# Side-chain swaps in a nanobody against Halomonas signal peptidase I

The target, signal peptidase I from Halomonas: MNRVTAFLKARKAFFVKAVLALAVMTSGGSYLIDRFTFGADTARNRCLADYRTFLVDHHEHDVARDDLVAFHAQGIEPIFENGTLIAKYVRGVPGDVVEITQDHDVVINGKVIESGLSYAYGVNLDPQDLIGRMVIPEGEFWVMGDTDHSFDSRYWGTITHEQISGKAHGLF

The starting nanobody, numbered sequentially along its chain: QVQLQESGGGLVQAGGSLRLSCVASGRTVILYRMVWFRQAPGKERKFVAAITIVGTTYAESVKGRFTISRDNAKNTVHLQMNSLKPEDTAVYYCHSQLPLKPDDYWGKGTQVTVSS

Predicted structure:
Amino acid sequence: MNRVTAFLKARKAFFVKAVLALAVMTSGGSYLIDRFTFGADTARNRCLADYRTFLVDHHEHDVARDDLVAFHAQGIEPIFENGTLIAKYVRGVPGDVVEITQDHDVVINGKVIESGLSYAYGVNLDPQDLIGRMVIPEGEFWVMGDTDHSFDSRYWGTITHEQISGKAHGLF
Amino acid sequence: QVQLQESGGGLVQAGGSLRLSCVASGRTVILYRMVWFRQAPGKERKFVAAITIVGTTYAESVKGRFTISRDNAKNTVHLQMNSLKPEDTAVYYCHSQLPLKPDDYWGKGTQVTVSS
């Protein structure tokens, strides 16, 4: 055994530990990148009152009332670019009765959740056409921001469970 | 009120293509669930394709051949029909579904005839 081989043998435990540490860091980093997405609401008028940033967990799909959920916009340019990550609260779940009243109140199971249809004129909709009620079908959710400026289910209806990319957690 | 007008139908040879358009007057259609239906002679009206803010769906008989899209600036929904077959012959209707109430907004239809 020459001196070079003896030196490498003497440091074997260090090299093994270094390789293992790198493997753990790489695997952990890859897992986190695949599971989580950071999102931000950069709009002038906020859709969520308390948060401009949020973390999406793509492994969480068990959706309950009042959860913040994320989904991707498709086919609604220029309002949202395709692929834009949108976060909204679930306010209606399957079996709930949702109603928009003549006073422009959003009522779910008899409780006023939000008031106002301020986006209607901005997107050339008659508020009278948005008034009505439905029972939310199985596998569908009524989603809303908690500001008057939120572009949400008031204007385009429910989303399906399959459209939800994951649950979101507000940061700041 | 929303008024829907279809266009782009006609006579085409099998294997050919057509592009149907549905123009909504007075309002933006991008917020409604927009649906194409078709009705062959002596048959009931059948679903073809739908578009919402979060995606598209297609009948199995047209998947891979038809593409629904919309042009929000022109308040128009399109149905690109490729690889047309004689069984695609029908009157094609545009339909708008409002979020919270029964939707009575239908176009008058446009005839598509595919010859063998």
């Amino acid at each position: 055994m020459n001196r070079v081989t003896a030196f490498l043998k003497a440091r074997k435990a260090f090299f093994v530990k270094a390789v293992l540490a790198l493997a753990v860091m790489t695997s952990g980093g890859s897992y986190l990148i695949d599971r989580f997405t950071f999102g931000a609401d950069t709009a002038r008028n906020r859709c969520l009152a308390d948060y401009r940033t949020f973390l999406v967990d793509h492994h969480e799909h068990d959706v309950a009332r009042d959860d913040l959920v994320a989904f991707h916009a498709q086919g609604i340019e220029p309002i949202f670019e395709n692929g834009t990550l949108i976060a909204k609260y679930v306010r209606g779940v399957p079996g709930d009765v949702v109603e928009i009243t003549q006073d422009h109140d959003v009522v779910i199971n008899g409780k006023v959740i939000e008031s106002g249809l301020s986006y209607a004129y901005g997107v050339n909709l008659d508020p009278q056409d948005l008034i009505g009620r439905m029972v939310i079908p199985e596998g569908e959710f009524w989603v809303m921001g908690d500001t008057d400026h939120s572009f949400d289910s008031r204007y385009w209806g429910t989303i399906t469970h399959e459209q939800i990319s994951g649950k979101a957690h507000g940061l700041f | 009120q929303v008024q829907l007008q279809e266009s782009g139908g006609g006579l085409v040879q099998a294997g050919g293509s057509l592009r149907l358009s549905c123009v909504a007057s007075g309002r933006t259609v991008i917020l409604y669930r927009m649906v194409w239906f078709r009705q062959a002679p002596g048959k009931e009206r059948k679903f073809v394709a739908a578009i919402t803010i979060v995606g598209t769906t297609y009948a199995e008989s047209v998947k891979g051949r038809f593409t629904i899209s919309r042009d929000n600036a022109k308040n128009t929904v399109h149905l690109q029909m490729n690889s047309l077959k004689p069984e695609d012959t029908a009157v094609y209707y545009c339909h708008s579904q409002l979020p919270l109430k029964p939707d009575d907004y239908w176009g008058k239809g446009t005839q598509v005839t595919v010859s063998s």

All structures here are modeled, so every effect on binding is a prediction rather than a measurement.

Design 1. The binder takes leucine in place of Gly26 and asparagine in place of Lys101, and ranks about level with the start, which remains the working design. Leu26 finds no lasting partner. Asn101 rests against target Asp129 as lysine does, while its hydrogen bond moves from the backbone of target Gln128 to that of Asp129, plausibly an even trade.

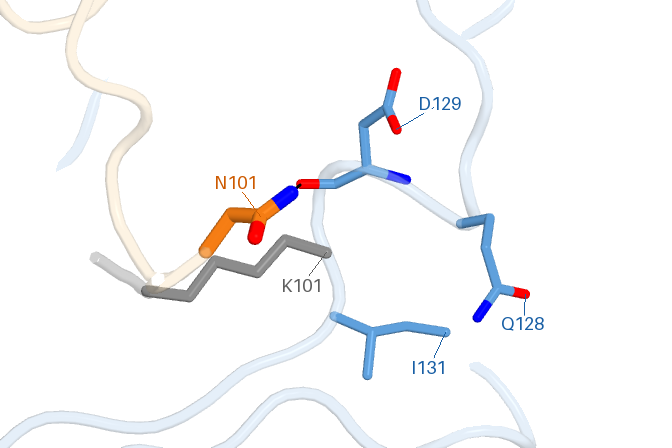
Asparagine (orange) in place of Lys101 (gray), with target Gln128, Asp129 and Ile131 (blue). These views use one predicted model apiece and draw its polar contacts as dashes; some don't hold up in repeat predictions, and the text doesn't count them.

Design 2. With isoleucine in place of Thr28, arginine in place of Tyr32 and valine in place of Leu98, the binder ranks worse. Beforehand, Tyr32 lies against target Leu125 and Leu98 against target Asp129. The variant cannot be placed reliably, so the cause stays unknown.

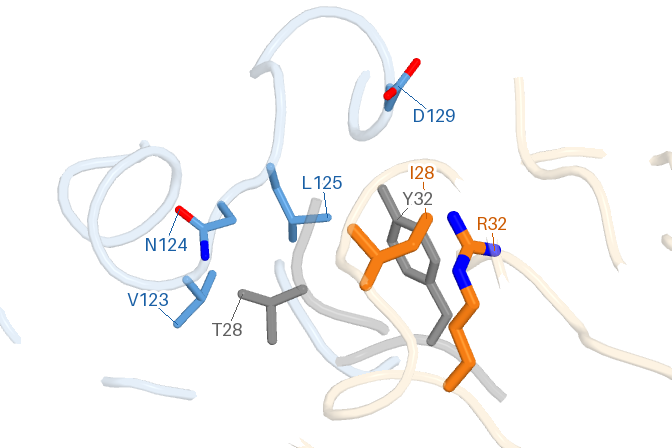
Isoleucine and arginine in place of Thr28 and Tyr32, near target Asn124, Leu125 and Asp129.

Design 3. Serine in place of Gly55, together with tyrosine in place of Pro99, is disfavored by the calculation. Pro99, in CDR3, normally sits on target Trp156 and Gly157. Replacing glycine or proline can reshape a loop, but there is no dependable model of this complex to check.

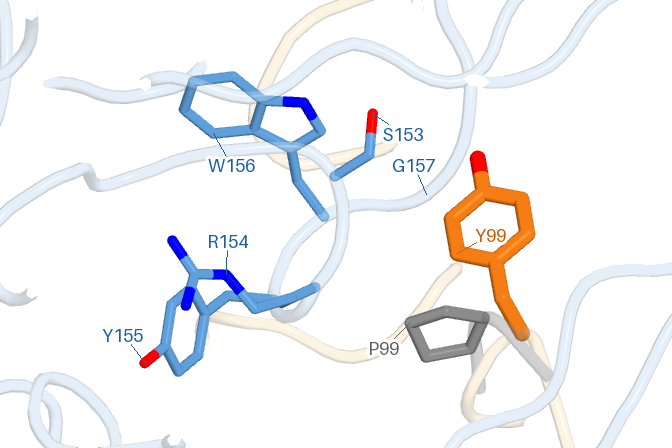
Tyrosine in place of Pro99, near target Tyr155, Trp156 and Gly157.

Design 4. Tyrosine in place of Ile30 and lysine in place of Leu98 leave the ranking essentially unchanged. Tyr30 only grazes the target, much as isoleucine does. Lys98 adds a salt bridge to target Asp129, but the cost of pulling charges away from water may offset it.

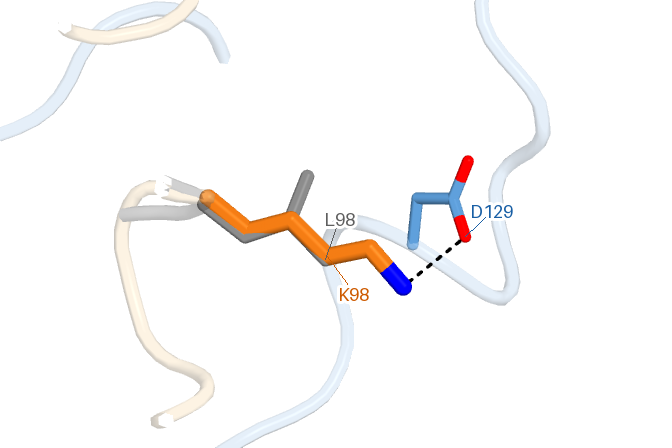
Lysine in place of Leu98, beside target Asp129.

Design 5. Glutamine in place of Thr52 and valine in place of Leu100 rank about the same, so the start is still the working design. Gln52 gains a hydrogen bond to the backbone of target Thr158. Val100 keeps leucine's contacts with target Ile100, Gly132, Met134 and Trp142 and its backbone bond to Arg133, suggesting that this largely nonpolar patch accepts a smaller aliphatic residue.

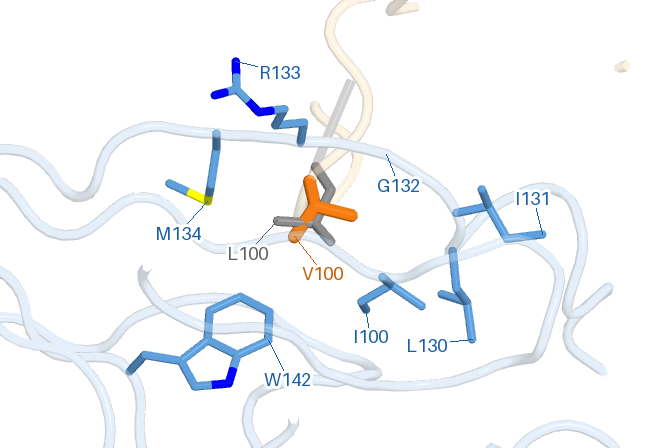
Valine in place of binder Leu100, with target Ile100, Arg133, Met134 and Trp142.

Design 6. A binder with tyrosine in place of Thr28, threonine in place of Ile53 and phenylalanine in place of Pro99 is inferior by the score. Ile53, in CDR2, ordinarily covers target Ile76 and Trp156, which a small polar threonine may do poorly. With three swaps and an uncertain placement, that remains a guess.

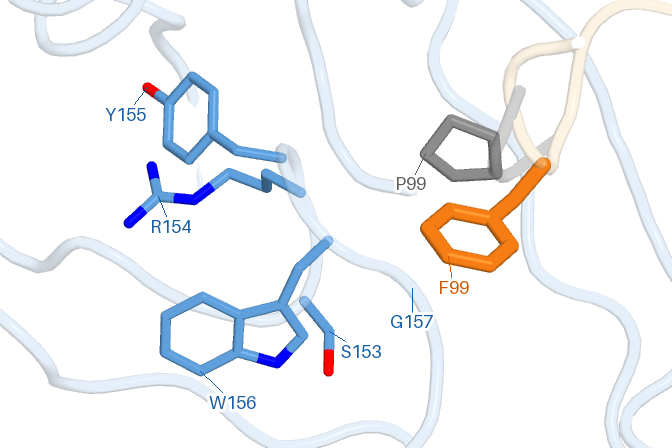
Phenylalanine in place of Pro99, near target Tyr155, Trp156 and Gly157.

Design 7. Given valine in place of Leu31 and glutamine in place of Val54, the binder is predicted to bind more tightly and becomes the working design. Val31, in CDR1, keeps target Leu125 and Phe151 and exchanges Val123 for Tyr155. Where Val54 simply leans on target Phe71 and Gln163, Gln54 hydrogen-bonds to both side chain and backbone of target Thr158, and through its own backbone to Gln74. An amide that both donates and accepts hydrogen bonds seems suited to this polar edge, though either swap could supply the gain.

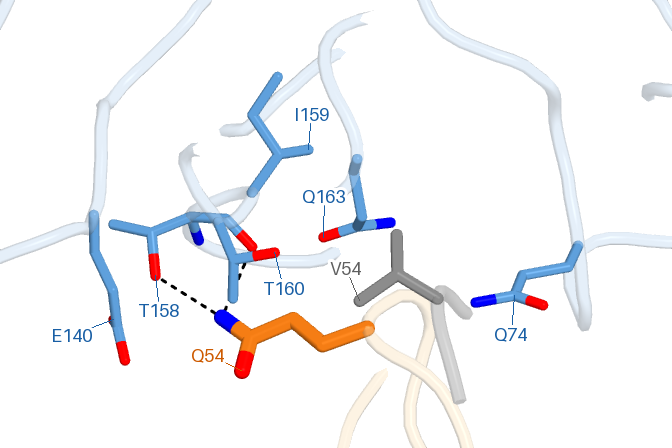
Glutamine in place of Val54, overlaid near target Gln74, Thr158, Thr160 and Gln163.

Design 8. Glutamate in place of Arg27 and histidine in place of Leu100 rank far worse, and no trustworthy complex emerges. Arg27 forms salt bridges with target Asp126 and Asp129, which would probably repel glutamate. Histidine may also be too polar for the patch around target Met134 and Trp142.

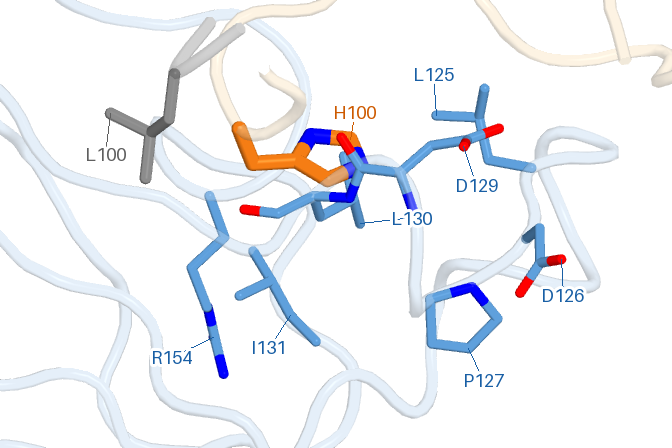
Histidine in place of Leu100, laid onto the earlier pose near target Asp129, Leu130 and Ile131.

Design 9. With phenylalanine in place of both Arg27 and Leu100, the binder is predicted to bind more weakly. It shifts on the target, and neither ring makes a stable contact. Arginine's salt bridges and leucine's nonpolar contacts vanish together, so their costs cannot be separated.

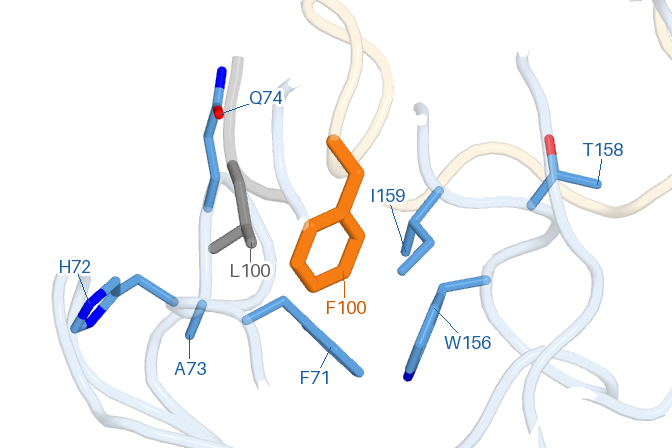
Phenylalanine in place of Leu100, with the old binder laid onto the new pose, near target Phe71, Gln74 and Trp156.

Design 10. Leucine in place of Arg27 and tyrosine in place of Pro99 roughly tie with the working design and are not kept. Leu27 gives up the salt bridges, while Tyr99 takes over proline's seat on target Trp156 and Gly157. New contacts from binder Thr28 to target Val123 and binder Ile30 to target Phe151 may compensate. In this setting, neither Arg27 nor Pro99 appears indispensable.

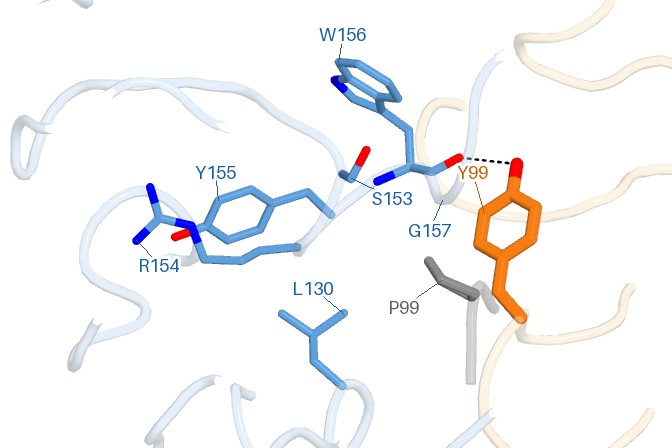
Tyrosine in place of Pro99, with target Leu130, Trp156 and Gly157.

Design 11. Glutamine in place of Arg27, paired with glycine in place of Leu98, is strongly disfavored by the calculation. Both original side chains touch target Asp129, and glycine might also loosen CDR3. The variant's position is too uncertain to show what happens.

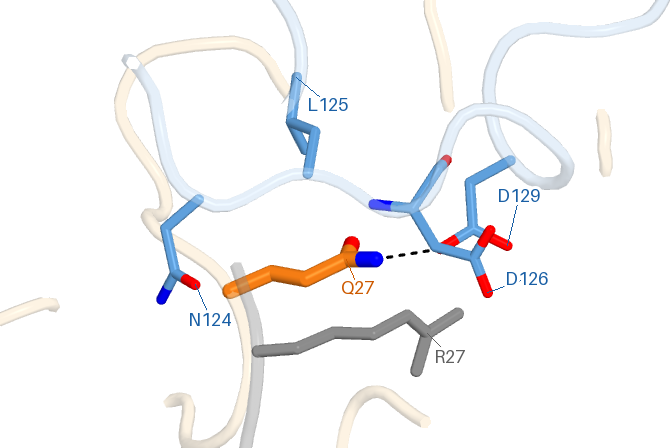
Glutamine in place of Arg27, near target Asp126 and Asp129.

Design 12. Leucine in place of both Arg27 and Ile53 ranks worse. Leu27 again holds nothing. Leu53 still meets target Ile76 and Trp156, but its backbone no longer bonds to target Gln74 and Gln163. Since design 10 tolerates Leu27, suspicion falls on the altered branching at position 53, although that swap is not isolated.

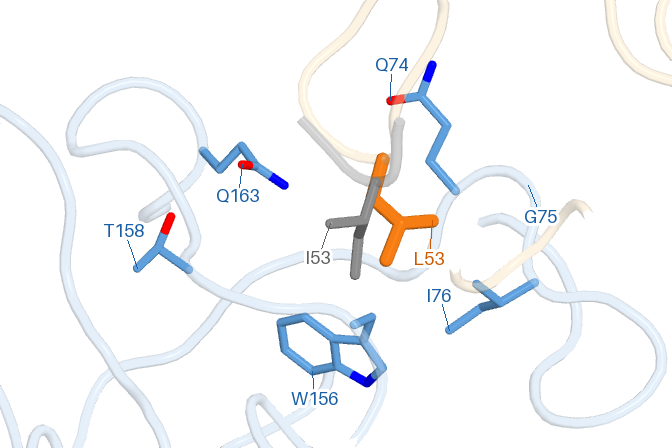
Leucine in place of Ile53, among target Gln74, Ile76, Trp156 and Gln163.

Design 13. The combination of glutamate in place of Thr28, leucine in place of Gln54 and phenylalanine in place of Lys101 is far inferior by the score. No reliable arrangement is found. Leucine and phenylalanine cannot reproduce the side-chain hydrogen bonds to target Thr158 and Gln128, respectively, which may account for some of the loss.

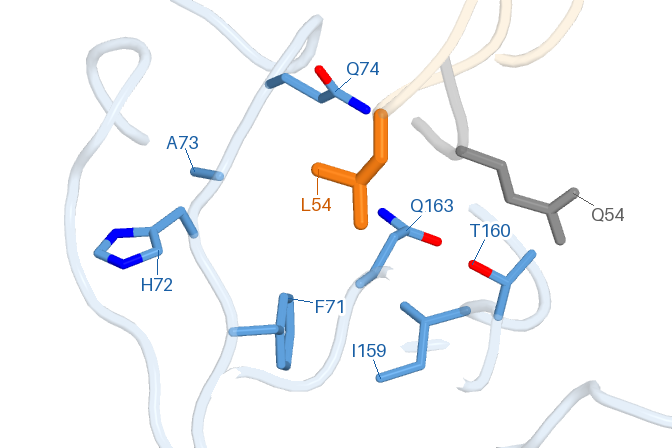
Leucine in place of Gln54, laid onto the earlier pose near target Phe71, Gln74 and Gln163.

Design 14. Phenylalanine in place of Val29, methionine in place of Ile30 and glutamate in place of Pro102 rank better, and all three enter the working design. None of the old residues touches the target consistently. Of the new ones only Met30 does, reaching target Ile79 and Phe151 with its long, flexible, nonpolar chain. That is a plausible source of the gain, but binder Gln54 also picks up a hydrogen bond to target Glu140, and the other swaps could act indirectly.

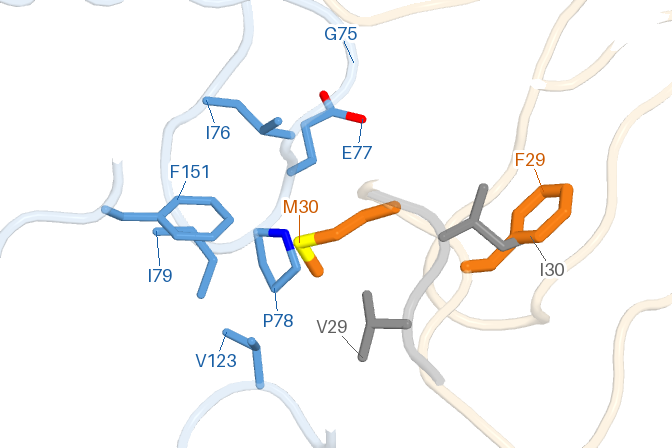
Methionine and phenylalanine in place of Ile30 and Val29, near target Ile76, Ile79 and Phe151.

Design 15. With isoleucine in place of Met30 and threonine in place of Gln54, the binder is predicted to bind much more weakly. Ile30 touches target Ile76 instead of Ile79 and Phe151. Thr54 bonds to target Gln163 but lacks glutamine's bonds to Gln74, Glu140 and Thr158. Each swap preserves broad chemical character while shortening the side chain, which suggests that reach matters at one or both sites.

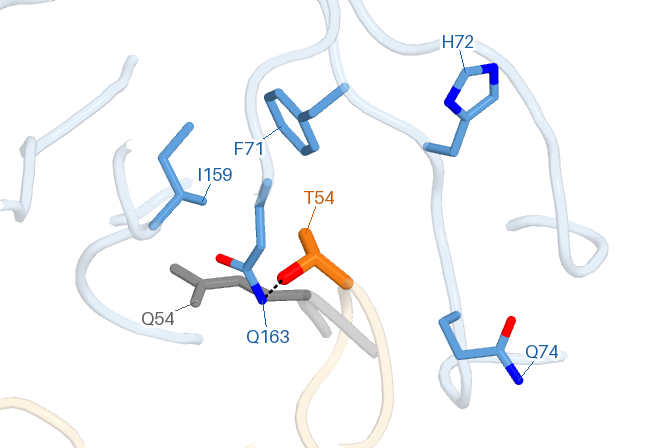
Threonine in place of Gln54, overlaid near target Phe71, Gln74 and Gln163.

Design 16. Aspartate in place of Tyr32 and serine in place of Thr52 are strongly favored by the calculation and join the working design. Tyr32 only brushes target Asp129, Asp32 has no persistent partner, and Ser52 just skims target Gln74. Elsewhere, binder Met30 gains target Ile76, while binder Gln54 and Leu100 lose their packing against target Gln163 and Arg133, respectively. These modest changes do not explain so large a gain.

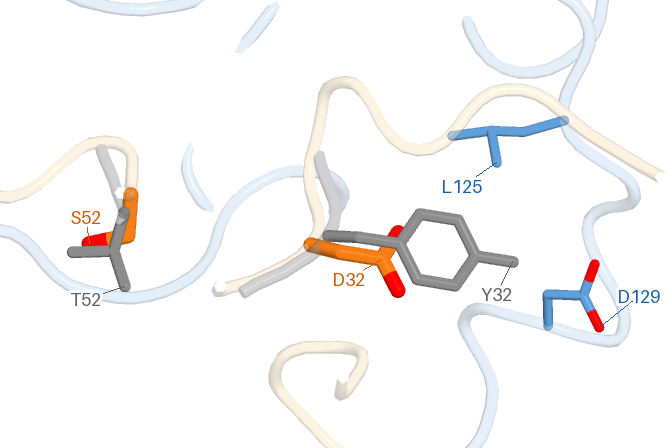
Aspartate and serine in place of Tyr32 and Thr52, with target Leu125 and Asp129.

Design 17. Lysine in place of Ile53, methionine in place of Leu98 and glutamate in place of Pro99 rank far worse, and the working design stands. Ile53 and Pro99 both lie against target Trp156, where charged replacements would probably be costly to bury. The model cannot settle on a placement, so the new contacts are unknown.

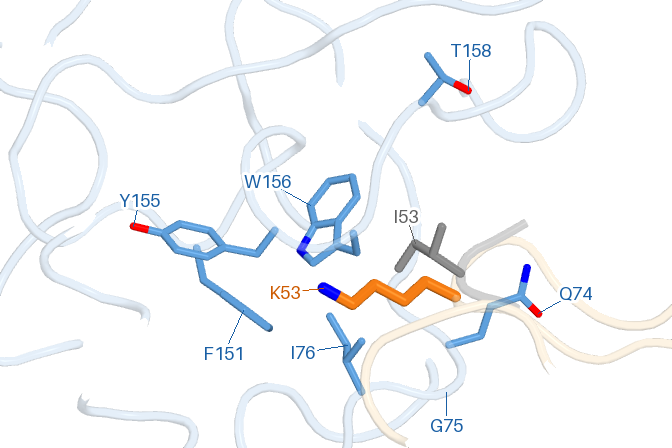
Lysine in place of Ile53, laid onto the earlier pose near target Ile76, Phe151 and Trp156.

The best overall is design 16: QVQLQESGGGLVQAGGSLRLSCVASGRTFMVDRMVWFRQAPGKERKFVAAISIQGTTYAESVKGRFTISRDNAKNTVHLQMNSLKPEDTAVYYCHSQLPLKEDDYWGKGTQVTVSS

It carries Phe29, Met30, Val31, Asp32, Ser52, Gln54 and Glu102, ranks far better than the start, and has a confidently modeled interface.

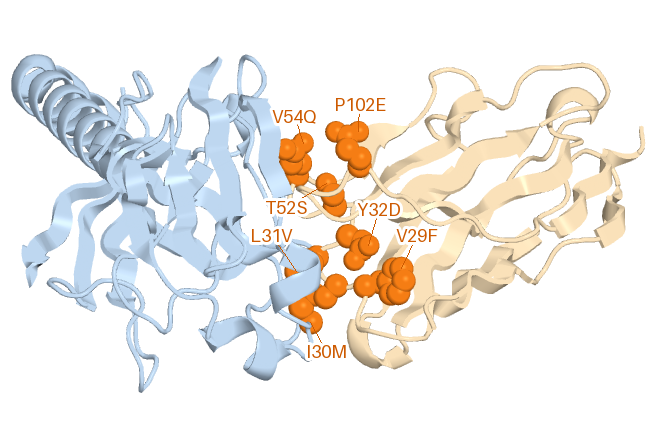
The final complex, with the target pale blue, the binder pale orange and side chains that differ from the start as orange spheres.

The predictions favor nonpolar side chains on two target surfaces. On the first, binder Met30 spans target Ile76, Ile79 and Phe151, while binder Val31, Ile53 and Pro99 gather around target Trp156. On the second, binder Leu100 meets target Ile100, Met134 and Trp142, and valine seems acceptable too.

Around these surfaces they favor polar groups with enough reach: binder Gln54 bonds to target Glu140 and Thr158, binder Lys101 to the target backbone at Gln128 and Ile131, and framework Asn72 to the target backbone at Gly75 and Glu77. Leucine or lysine at binder position 98 can lie against target Asp129. Binder Asp32 and Ser52 are favored as a pair despite making little contact.

The predictions argue against polar or charged residues at binder position 53, where even leucine is suspect, and against rings at 100, small residues at 98, and leucine or threonine in place of Gln54. Each of these warnings comes from combined swaps, so none is established for a single residue alone.